The target was bacterial thioredoxin, a small protein that reduces disulfide bonds in other proteins. Its binding site ran from a helical patch through a short loop and onto neighbouring strands. The binder was an antibody Fv.

Target sequence: MATTAITPENFESEVKQAGKPVLIDFWAPWCGPCRQIAPALEELSDEMDGVTIAKLNTDDHPDLAAEFGIKGIPTMILFKDGKPVSTKVGAQPKSSIKDWLDSETA

Starting heavy and light chains: VH: QVQLVQSGAEVKKPGASVKVSCKASGYTFTKYEMNWVRQAPGQGLEWMGEIAIKFDVLYYDEKFQGRVTMTRDTSISTAYMELSRLRSDDTAVYYCARAEASPESSADYWGQGTTVTVSS VL: DIQMTQSPSFLSASVGDRVTITCRASQSISSRLAWYQQKPEKAPKRLIYKASSLSSGVPSRFSGSGSGTEFTLTISSLQPEDFATYYCQQVFNYPITFGQGTKLEIK

Structure prediction before any mutation:
């Protein structure tokens, strides 16, 4: 299934009130490494039922991104029960992202 | 006026842990990030990690992953850094440093530093 | 990780000299660079942020320039209180990194 776009308007329902862990990928259209990992995130969204994979465009929502300490992109933050529990900064291979999510959602 | 006041000097043995506090005043604590930076005797500045205070988001240099814990208590405007399994090369001055929650911000105010000495 | 390399590591100069310290990033960091001054047994003090913006209370003889990968700190006329160690810092991406420092001493 396709990744979900996160905005300030849907953050409460899609992240804080989610029924399962949510991975948010912070990205921007100009970011080459962000584009490099996008296919891997779409594949993982199709393959993994135990986590929702979502994206937040930092150009569209810079103030929300800043409140999470986003400096460089891509940055991925895993949320459980509406709280950030783990972060990965920079592009990662698909297998590393999968292993990370498997270990955090076990 | 902005102040960051750190806890006092510590002397520890190898294998122990140390927890340094940083009490902030003079600004809205949750609107900022808190950085932890250390400096070994005669050496340069070494970034350890940072906490984005509002949402409790943590970033660490990987060399400290598994040994460093950063927390905050917003009710008393205090940030903490705990370093475990101390080694002699952890002997350093440890600083807290405030940065605005912005991708372009850098540390505008620093604590006075906390000397941690690790010796057998 | 983004490596920050300062040049020179050590500099000897006289009061009144114009001093330039360079900082090179291993990848583009846009203008997300700060300069700090540190005197012995003191916390660092920020001089410059966003590559070229002067921090409040910092004398105008200090200036910063550059973007991308190469940055400079300039002291236009060195004063006795400027003998210190200077650090650049990138704030573009985690982990945040400092240059190795430039010790500025009296000639």
């Amino acid at each position: 299934m396709a990744t979900t776009a996160i905005t300030p308007e849907n953050f409460e329902s899609e992240v804080k009130q989610a029924g399962k862990p949510v991975l948010i990928d912070f990205w921007a259209p100009w970011c080459g490494p962000c584009r490099q990992i996008a296919p891997a995130l779409e594949e993982l969204s199709d393959e993994m039922d135990g986590v929702t994979i979502a994206k937040l465009n930092t150009d569209d929502h810079p103030d929300l991104a800043a409140e999470f300490g986003i400096k460089g992109i891509p940055t991925m933050i895993l949320f459980k029960d509406g709280k950030p529990v783990s972060t990965k900064v920079g592009a990662q291979p698909k297998s590393s992202i999968k292993d990370w999510l498997d270990s955090e959602t076990a | 006026q902005v102040q960051l006041v750190q806890s006092g000097a510590e002397v520890k043995k190898p294998g122990a842990s140390v927890k340094v506090s940083c009490k902030a005043s003079g600004y809205t604590f949750t609107k900022y990030e808190m950085n932890w930076v250390r400096q070994a005797p005669g050496q340069g500045l070494e970034w350890m990690g940072e906490i984005a205070i509002k949402f409790d988001v943590l970033y660490y240099d990987e060399k400290f992953q598994g040994r460093v814990t950063m927390t905050r208590d917003t009710s008393i405007s205090t940030a903490y850094m705990e370093l475990s399994r101390l080694r002699s090369d952890d002997t350093a001055v440890y600083y807290c440093a405030r940065a605005e929650a912005s991708p372009e911000s850098s540390a505008d105010y620093w604590g006075q530093g906390t000397t941690v000495t690790v010796s057998s | 990780d983004i490596q920050m390399t300062q040049s020179p590591s050590f500099l000897s100069a006289s009061v009144g000299d114009r001093v330039t310290i360079t900082c090179r990033a291993s990848q583009s960091i846009s203008s997300r660079l700060a300069w700090y001054q540190q005197k012995p047994e003191k916390a660092p003090k920020r001089l410059i942020y966003k590559a070229s913006s002067l921090s409040s209370g910092v004398p105008s003889r200090f200036s910063g320039s550059g973007s991308g990968t190469e940055f400079t700190l300039t002291i236009s006329s060195l004063q006795p209180e400027d003998f210190a160690t200077y650090y650049c810092q990138q704030v573009f991406n985690y982990p945040i990194t400092f240059g190795q420092g430039t010790k500025l001493e009296i000639k």

None of these binders was made or assayed, and all structures and outcomes were computed. Numbering is sequential along each chain and follows no antibody scheme.

On the target, F11, L64, A66, E67 and F68 lay in helices, G69 to G72 formed the loop, and T75, I77, P84, T87 and V89 lay in strands. In the starting design, CDR-H2 covered the helical patch and strands, while CDR-H1, CDR-L1 and CDR-L3 met around target K71. Each design was built on the incumbent, the best design up to that point, and compared with it.

## Heavy-chain D56W

Against the starting design, heavy-chain D56W likely lost on binding. This CDR-H2 aspartate only grazed target P84, and the much larger tryptophan did no more. The contacts did not explain the loss, and the mutation was dropped.

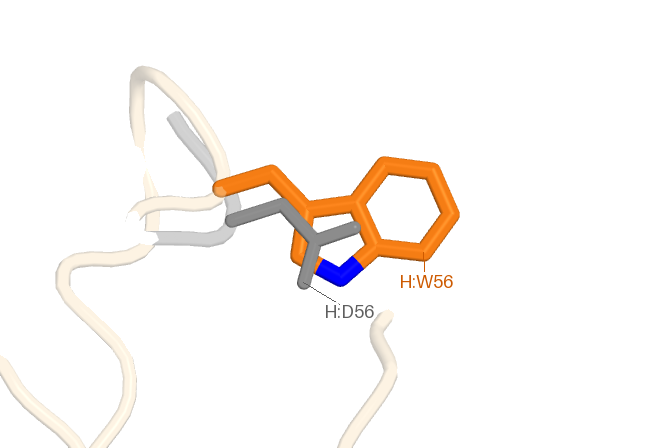
Heavy-chain D56W, with the old side chain gray and the new one orange; target residues, blue in the close-ups, were too distant to be drawn here. Throughout, dashed lines are the polar contacts of just the one model drawn; the discussion ignores those that don't recur across predictions.

## Heavy-chain S102W

Following heavy-chain S102W, the Fv was predicted to bind far more weakly. The CDR-H3 serine had lightly touched target A66 and K71, and the tryptophan variant could not be placed reliably. There may have been too little room for an indole beside the target loop.

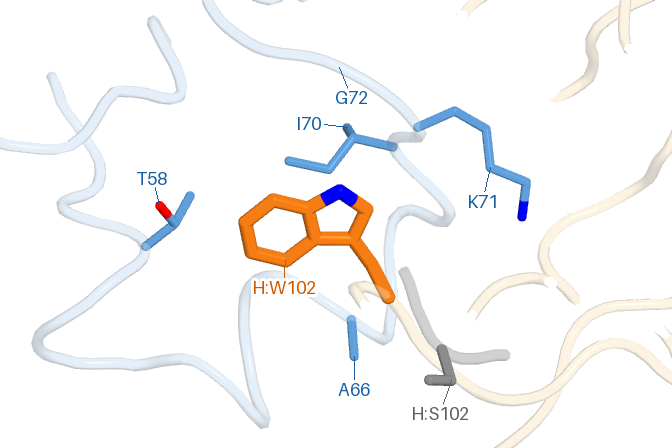
Heavy-chain S102W with target T58, A66, I70, K71 and G72.

## Heavy-chain A52Y

Heavy-chain A52Y behaved in the predictions as a severely compromised binder. The CDR-H2 alanine had rested against target F68, whereas tyrosine gave no dependable binding geometry. A methyl group probably fitted where a second aromatic ring could not.

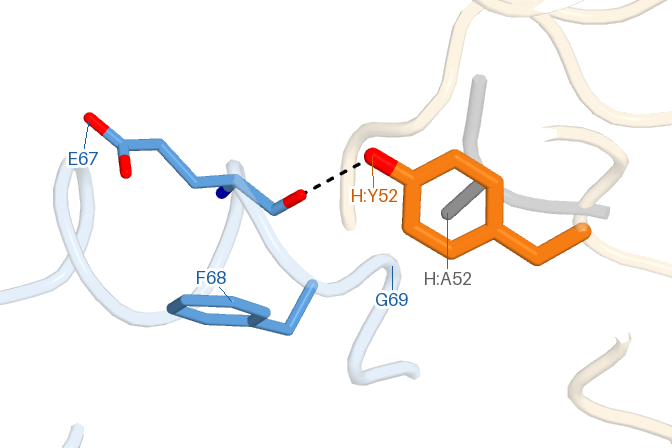
Heavy-chain A52Y beside target E67, F68 and G69.

## Heavy-chain A52N, light-chain Y94N

With heavy-chain A52N and light-chain Y94N in place, predicted binding fell sharply. The alanine had contacted target F68, while the CDR-L3 tyrosine had lain against target K71 and hydrogen-bonded to the G69 backbone. The new arrangement was uncertain. Polar amides may have replaced the packing surfaces poorly, but neither mutation was tested alone.

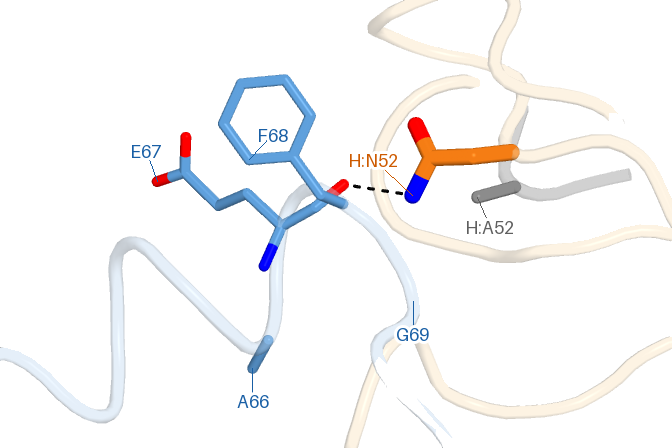
Heavy-chain A52N with target A66, E67, F68 and G69.

## Heavy-chain K54Y, light-chain N93K

Applied to the incumbent, heavy-chain K54Y and light-chain N93K strongly disfavored modelled binding. The CDR-H2 lysine had packed against target E67 and formed a salt bridge with it, while the CDR-L3 asparagine had skimmed target G72 and V89. No trustworthy pose emerged. Tyrosine could not supply the positive charge for that bridge, a plausible cost, though the light-chain mutation may also have contributed.

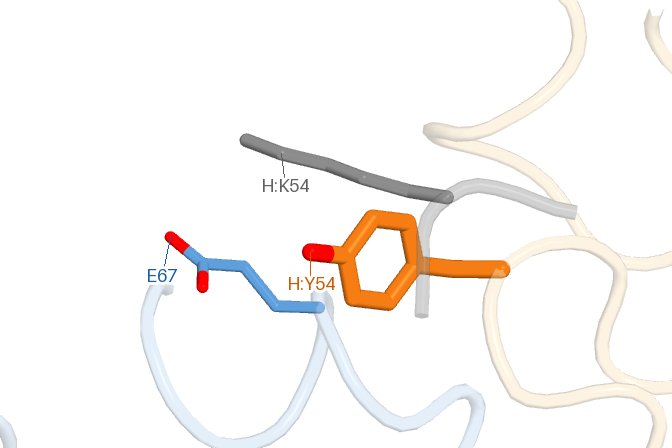
Heavy-chain K54Y next to target E67.

## Heavy-chain L58V, light-chain R32G and Y94G

Against the incumbent, heavy-chain L58V with light-chain R32G and Y94G likely lost heavily on binding. The leucine had only brushed target T87, but the arginine and tyrosine had hydrogen-bonded to the target backbone at K71 and G69, respectively. The variant's placement was unresolved. Two glycines removed those side chains and may also have loosened the light-chain loops.

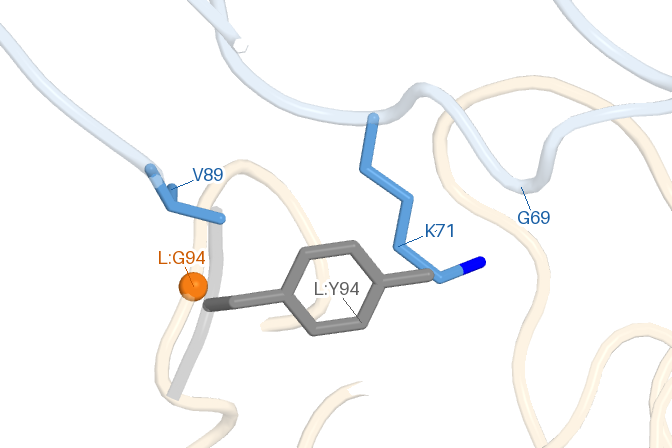
Light-chain Y94G, laid onto the earlier design's pose, with target G69, K71 and V89.

## Light-chain R32T

Following light-chain R32T, the Fv was expected to bind more weakly. The CDR-L1 arginine had hydrogen-bonded to the backbone of target K71, while threonine kept no lasting contact. The shorter side chain presumably fell out of reach, with nothing gained in exchange.

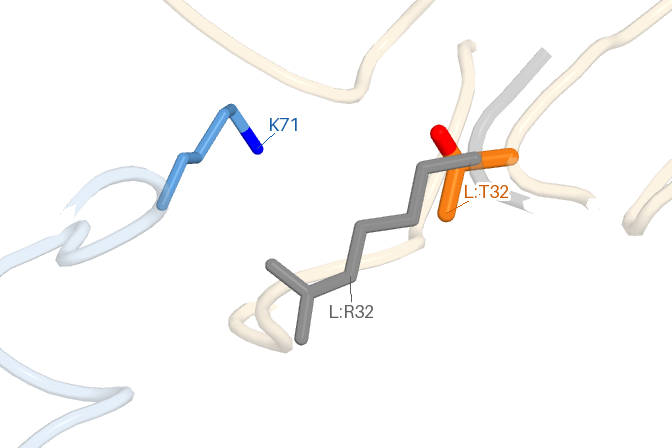
Light-chain R32T near target K71.

## Heavy-chain F55N, light-chain R32Y and I96L

The design combining heavy-chain F55N with light-chain R32Y and I96L was modelled as a much poorer binder, with no reliable pose. The phenylalanine had covered target E67 and F68, and both light-chain residues had contacted target K71. Removing an aromatic ring from the helical patch was a plausible cause, though the effects were not separated.

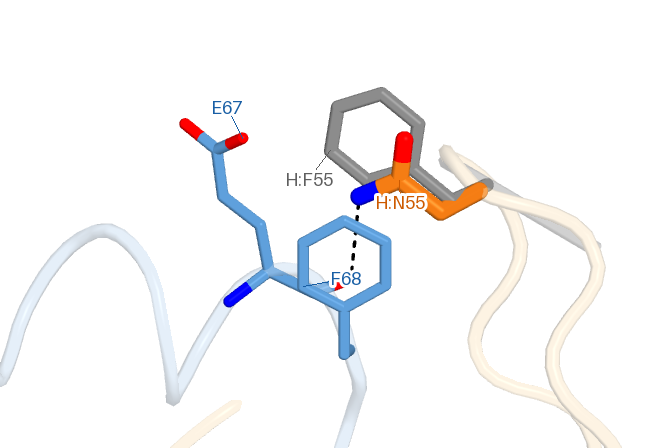
Heavy-chain F55N with target E67 and F68.

## Heavy-chain V57L and Y59Q, light-chain F92H

With heavy-chain V57L and Y59Q and light-chain F92H in place, computed binding dropped steeply. The valine had nestled against target F68, I77 and P84. The tyrosine had hydrogen-bonded to the target F68 backbone and spanned G69, T87 and V89, whereas the phenylalanine had merely grazed target K71 and G72. The new contacts could not be established, but disturbed CDR-H2 packing seemed a reasonable explanation. The starting design remained the incumbent.

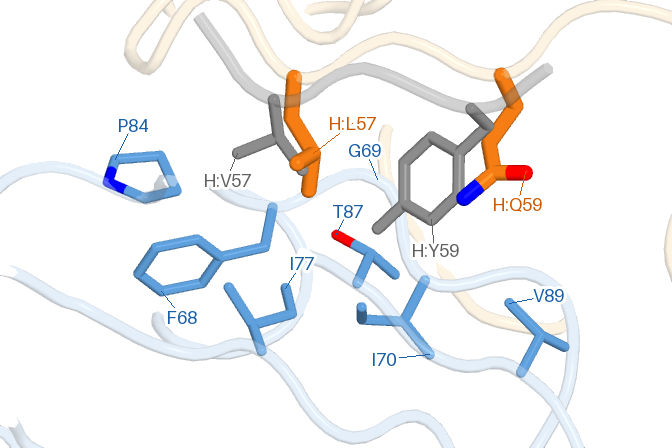
Heavy-chain V57L and Y59Q among target F68, G69, I77, P84, T87 and V89.

## Light-chain N93T and I96A

Applied together, light-chain N93T and I96A strongly favored predicted binding. Threonine kept the asparagine's faint contacts with target G72 and V89 and also brushed K71. Alanine gave up the isoleucine's packing against target K71. These contacts did not account for so large a gain, and neither CDR-L3 mutation could be credited alone. Both were carried forward.

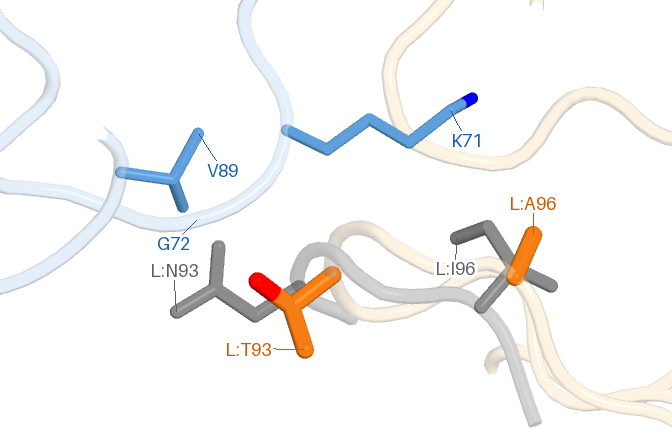
Light-chain N93T and I96A with target K71, G72 and V89.

## Light-chain Y94H

Against the new incumbent, light-chain Y94H likely won on binding. Histidine stayed against target K71 but lost the tyrosine's hydrogen bond to the target G69 backbone. Meanwhile, heavy-chain E50 gained a salt bridge with target K71, so the smaller ring may have let that lysine settle differently between the chains. The mutation was kept.

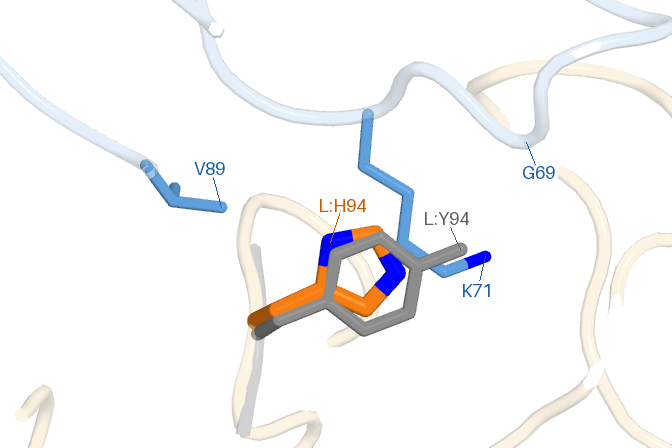
Light-chain Y94H beside target G69, K71 and V89.

## Heavy-chain K54N and A101S, light-chain R32N

Following heavy-chain K54N and A101S and light-chain R32N, the Fv was predicted to bind much more weakly. Heavy-chain N54 still lay against target E67 but made no salt bridge, and light-chain N32 only grazed target K71, without the arginine's hydrogen bond. Heavy-chain S101 met target A66 more closely than alanine had, which apparently did not offset the lost polar interactions.

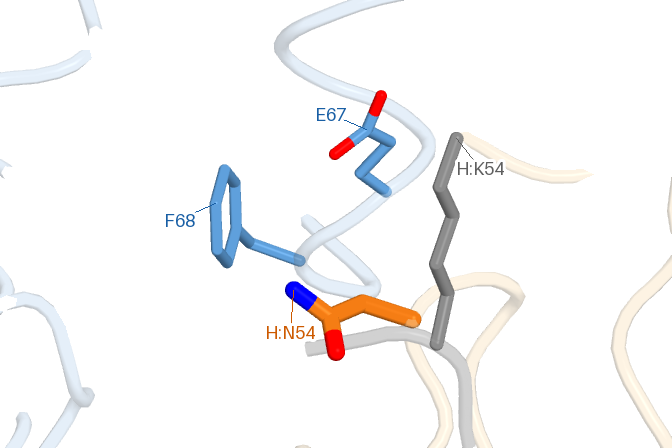
Heavy-chain K54N with target E67 and F68.

## Heavy-chain L58A, light-chain H94Y

The design with heavy-chain L58A and light-chain H94Y behaved computationally as a badly weakened binder of uncertain pose. The leucine had lightly touched target T87, and the histidine had rested on target K71. Restoring tyrosine undid the previous gain, but earlier incumbents had docked with it. The leucine therefore probably mattered beyond its slight contact, perhaps by supporting CDR-H2.

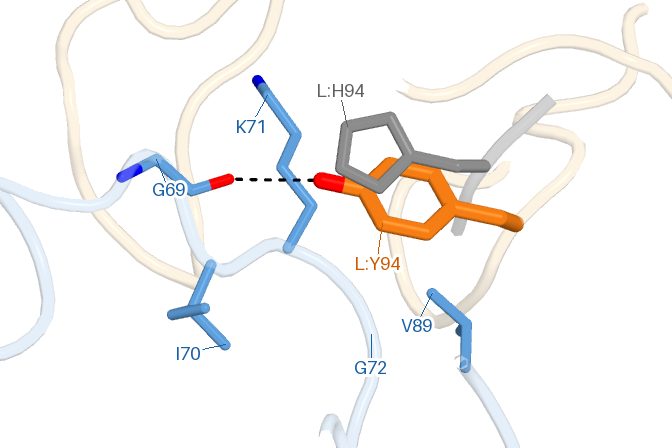
Light-chain H94Y with target G69, I70, K71, G72 and V89.

## Heavy-chain E50M, light-chain R32K and A96L

With heavy-chain E50M and light-chain R32K and A96L in place, predicted binding rose. The CDR-H2 methionine surrendered the salt bridge and only skimmed target G69 and K71. Light-chain K32 lost the arginine's hydrogen bond and had no persistent contact. In return, light-chain L96 packed against target K71, and the backbone of heavy-chain S102 gained a hydrogen bond to the same residue.

Since heavy-chain E33 already paired with that lysine, nonpolar enclosure may have served better than a second carboxylate, which is costly to remove from water. No single mutation could be credited, and all three entered the incumbent.

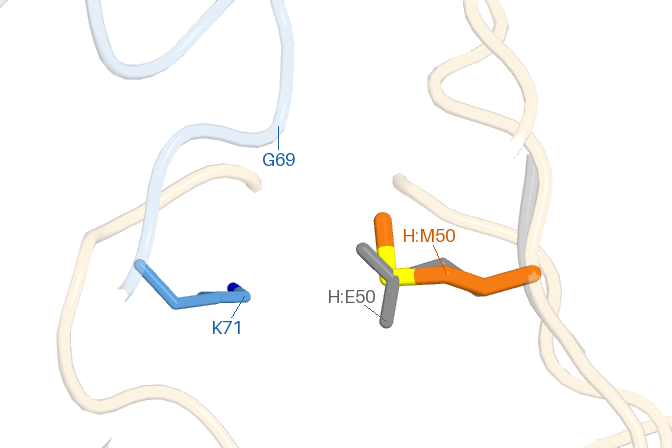
Heavy-chain E50M near target G69 and K71.

## Light-chain H94N and L96Y

Applied to this incumbent, light-chain H94N and L96Y greatly disfavored computed binding. Asparagine lost the histidine's contact with target K71, while tyrosine packed there as leucine had. A backbone-to-backbone hydrogen bond that the incumbent made between light-chain F92 and target G72 also disappeared, suggesting that CDR-L3 had shifted.

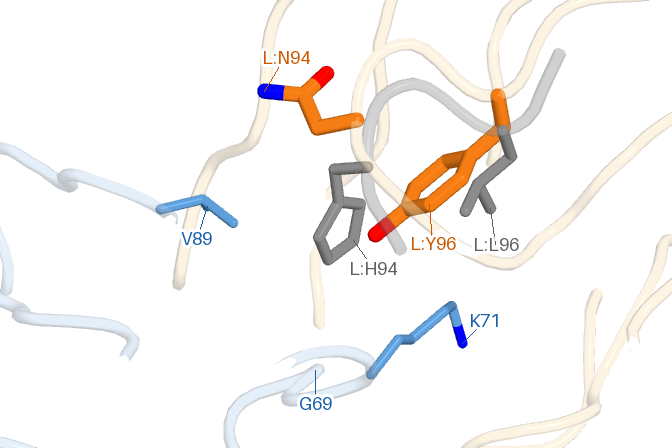
Light-chain H94N and L96Y with target G69, K71 and V89.

## Heavy-chain M50H and Y59N

Against the incumbent, heavy-chain M50H and Y59N likely lost on binding by a wide margin. Histidine, like methionine, hardly reached target G69 and K71. Asparagine lost the tyrosine's hydrogen bond to the target F68 backbone and its packing on G69, and only brushed target T87 and V89. The contacts pointed to the missing tyrosine, although its mutation was not isolated.

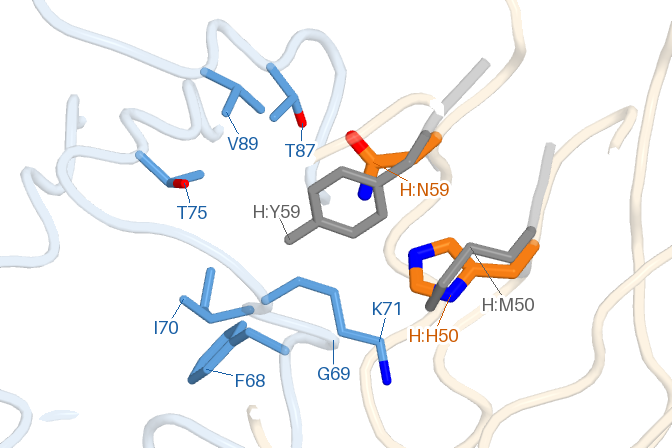
Heavy-chain Y59N and M50H among target F68, G69, K71, T87 and V89.

## Light-chain F92Y and L96V

Following light-chain F92Y and L96V, the Fv was expected to bind more weakly. Tyrosine retained the backbone hydrogen bond with target G72, valine still met target K71, and light-chain H94 even gained a hydrogen bond to the target G69 backbone. The contacts left the decline unexplained.

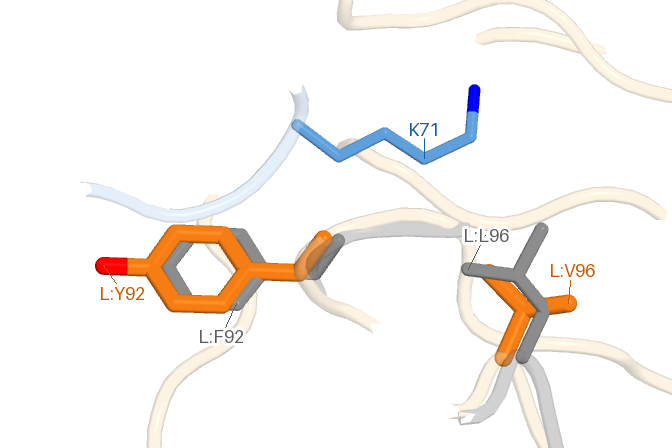
Light-chain F92Y and L96V beside target K71.

## Heavy-chain V57W, light-chain V91Q

The design carrying heavy-chain V57W and light-chain V91Q was modelled as a greatly impaired binder and could not be positioned with confidence. The heavy-chain valine had sat against target F68 and P84, while the light-chain valine had scarcely touched target K71. Tryptophan may have overfilled its space, though the glutamine could have shared responsibility.

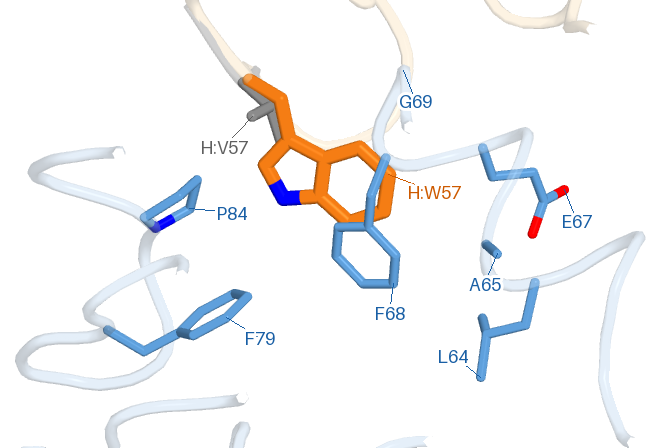
Heavy-chain V57W, laid onto the earlier design's pose, with target residues including L64, F68, F79 and P84.

## The best design and the target's preferences

The best design carried heavy-chain E50M and light-chain R32K, N93T, Y94H and I96L relative to the start. It was predicted to bind far better than the starting design, with a confidently modelled interface.

Final heavy and light chains: VH: QVQLVQSGAEVKKPGASVKVSCKASGYTFTKYEMNWVRQAPGQGLEWMGMIAIKFDVLYYDEKFQGRVTMTRDTSISTAYMELSRLRSDDTAVYYCARAEASPESSADYWGQGTTVTVSS VL: DIQMTQSPSFLSASVGDRVTITCRASQSISSKLAWYQQKPEKAPKRLIYKASSLSSGVPSRFSGSGSGTEFTLTISSLQPEDFATYYCQQVFTHPLTFGQGTKLEIK

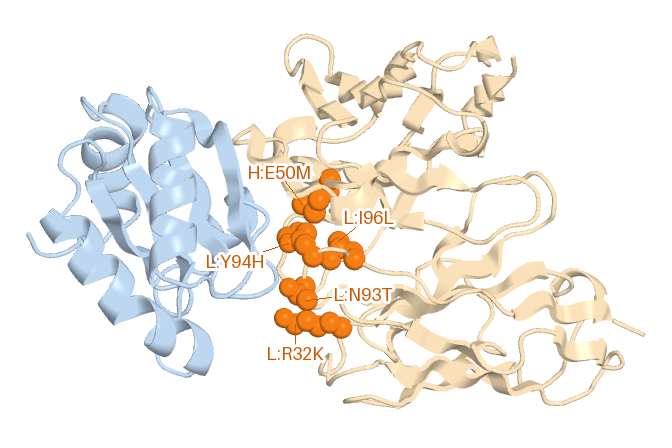
The whole final complex, with the target pale blue, the binder pale orange and side chains that differ from the start as orange spheres.

On the helical patch and strands, the predictions favored a closely fitted CDR-H2. Compact, nonpolar heavy-chain A52 and V57 met target F68, and positively charged heavy-chain K54 paired with target E67. Aromatic heavy-chain F55 covered target F11, L64, E67 and F68. Heavy-chain Y59 combined broad packing with a hydrogen bond to the target backbone, while the backbone of heavy-chain L58 bonded to target T87.

At the loop, the predictions favored surrounding target K71 with an acidic partner at heavy-chain E33, a backbone hydrogen bond from small heavy-chain S102, and packing from light-chain H94 and L96. Light-chain F92 held target G72 backbone to backbone.

The predictions disfavored bulky aromatics at heavy-chain positions 52, 56 and 102. Designs that enlarged heavy-chain V57, shortened L58, neutralized K54 or removed the rings of F55 or Y59 on that chain also fared poorly, although that evidence came from combined mutations. Giving up a polar contact was favored only where new contacts formed around target K71.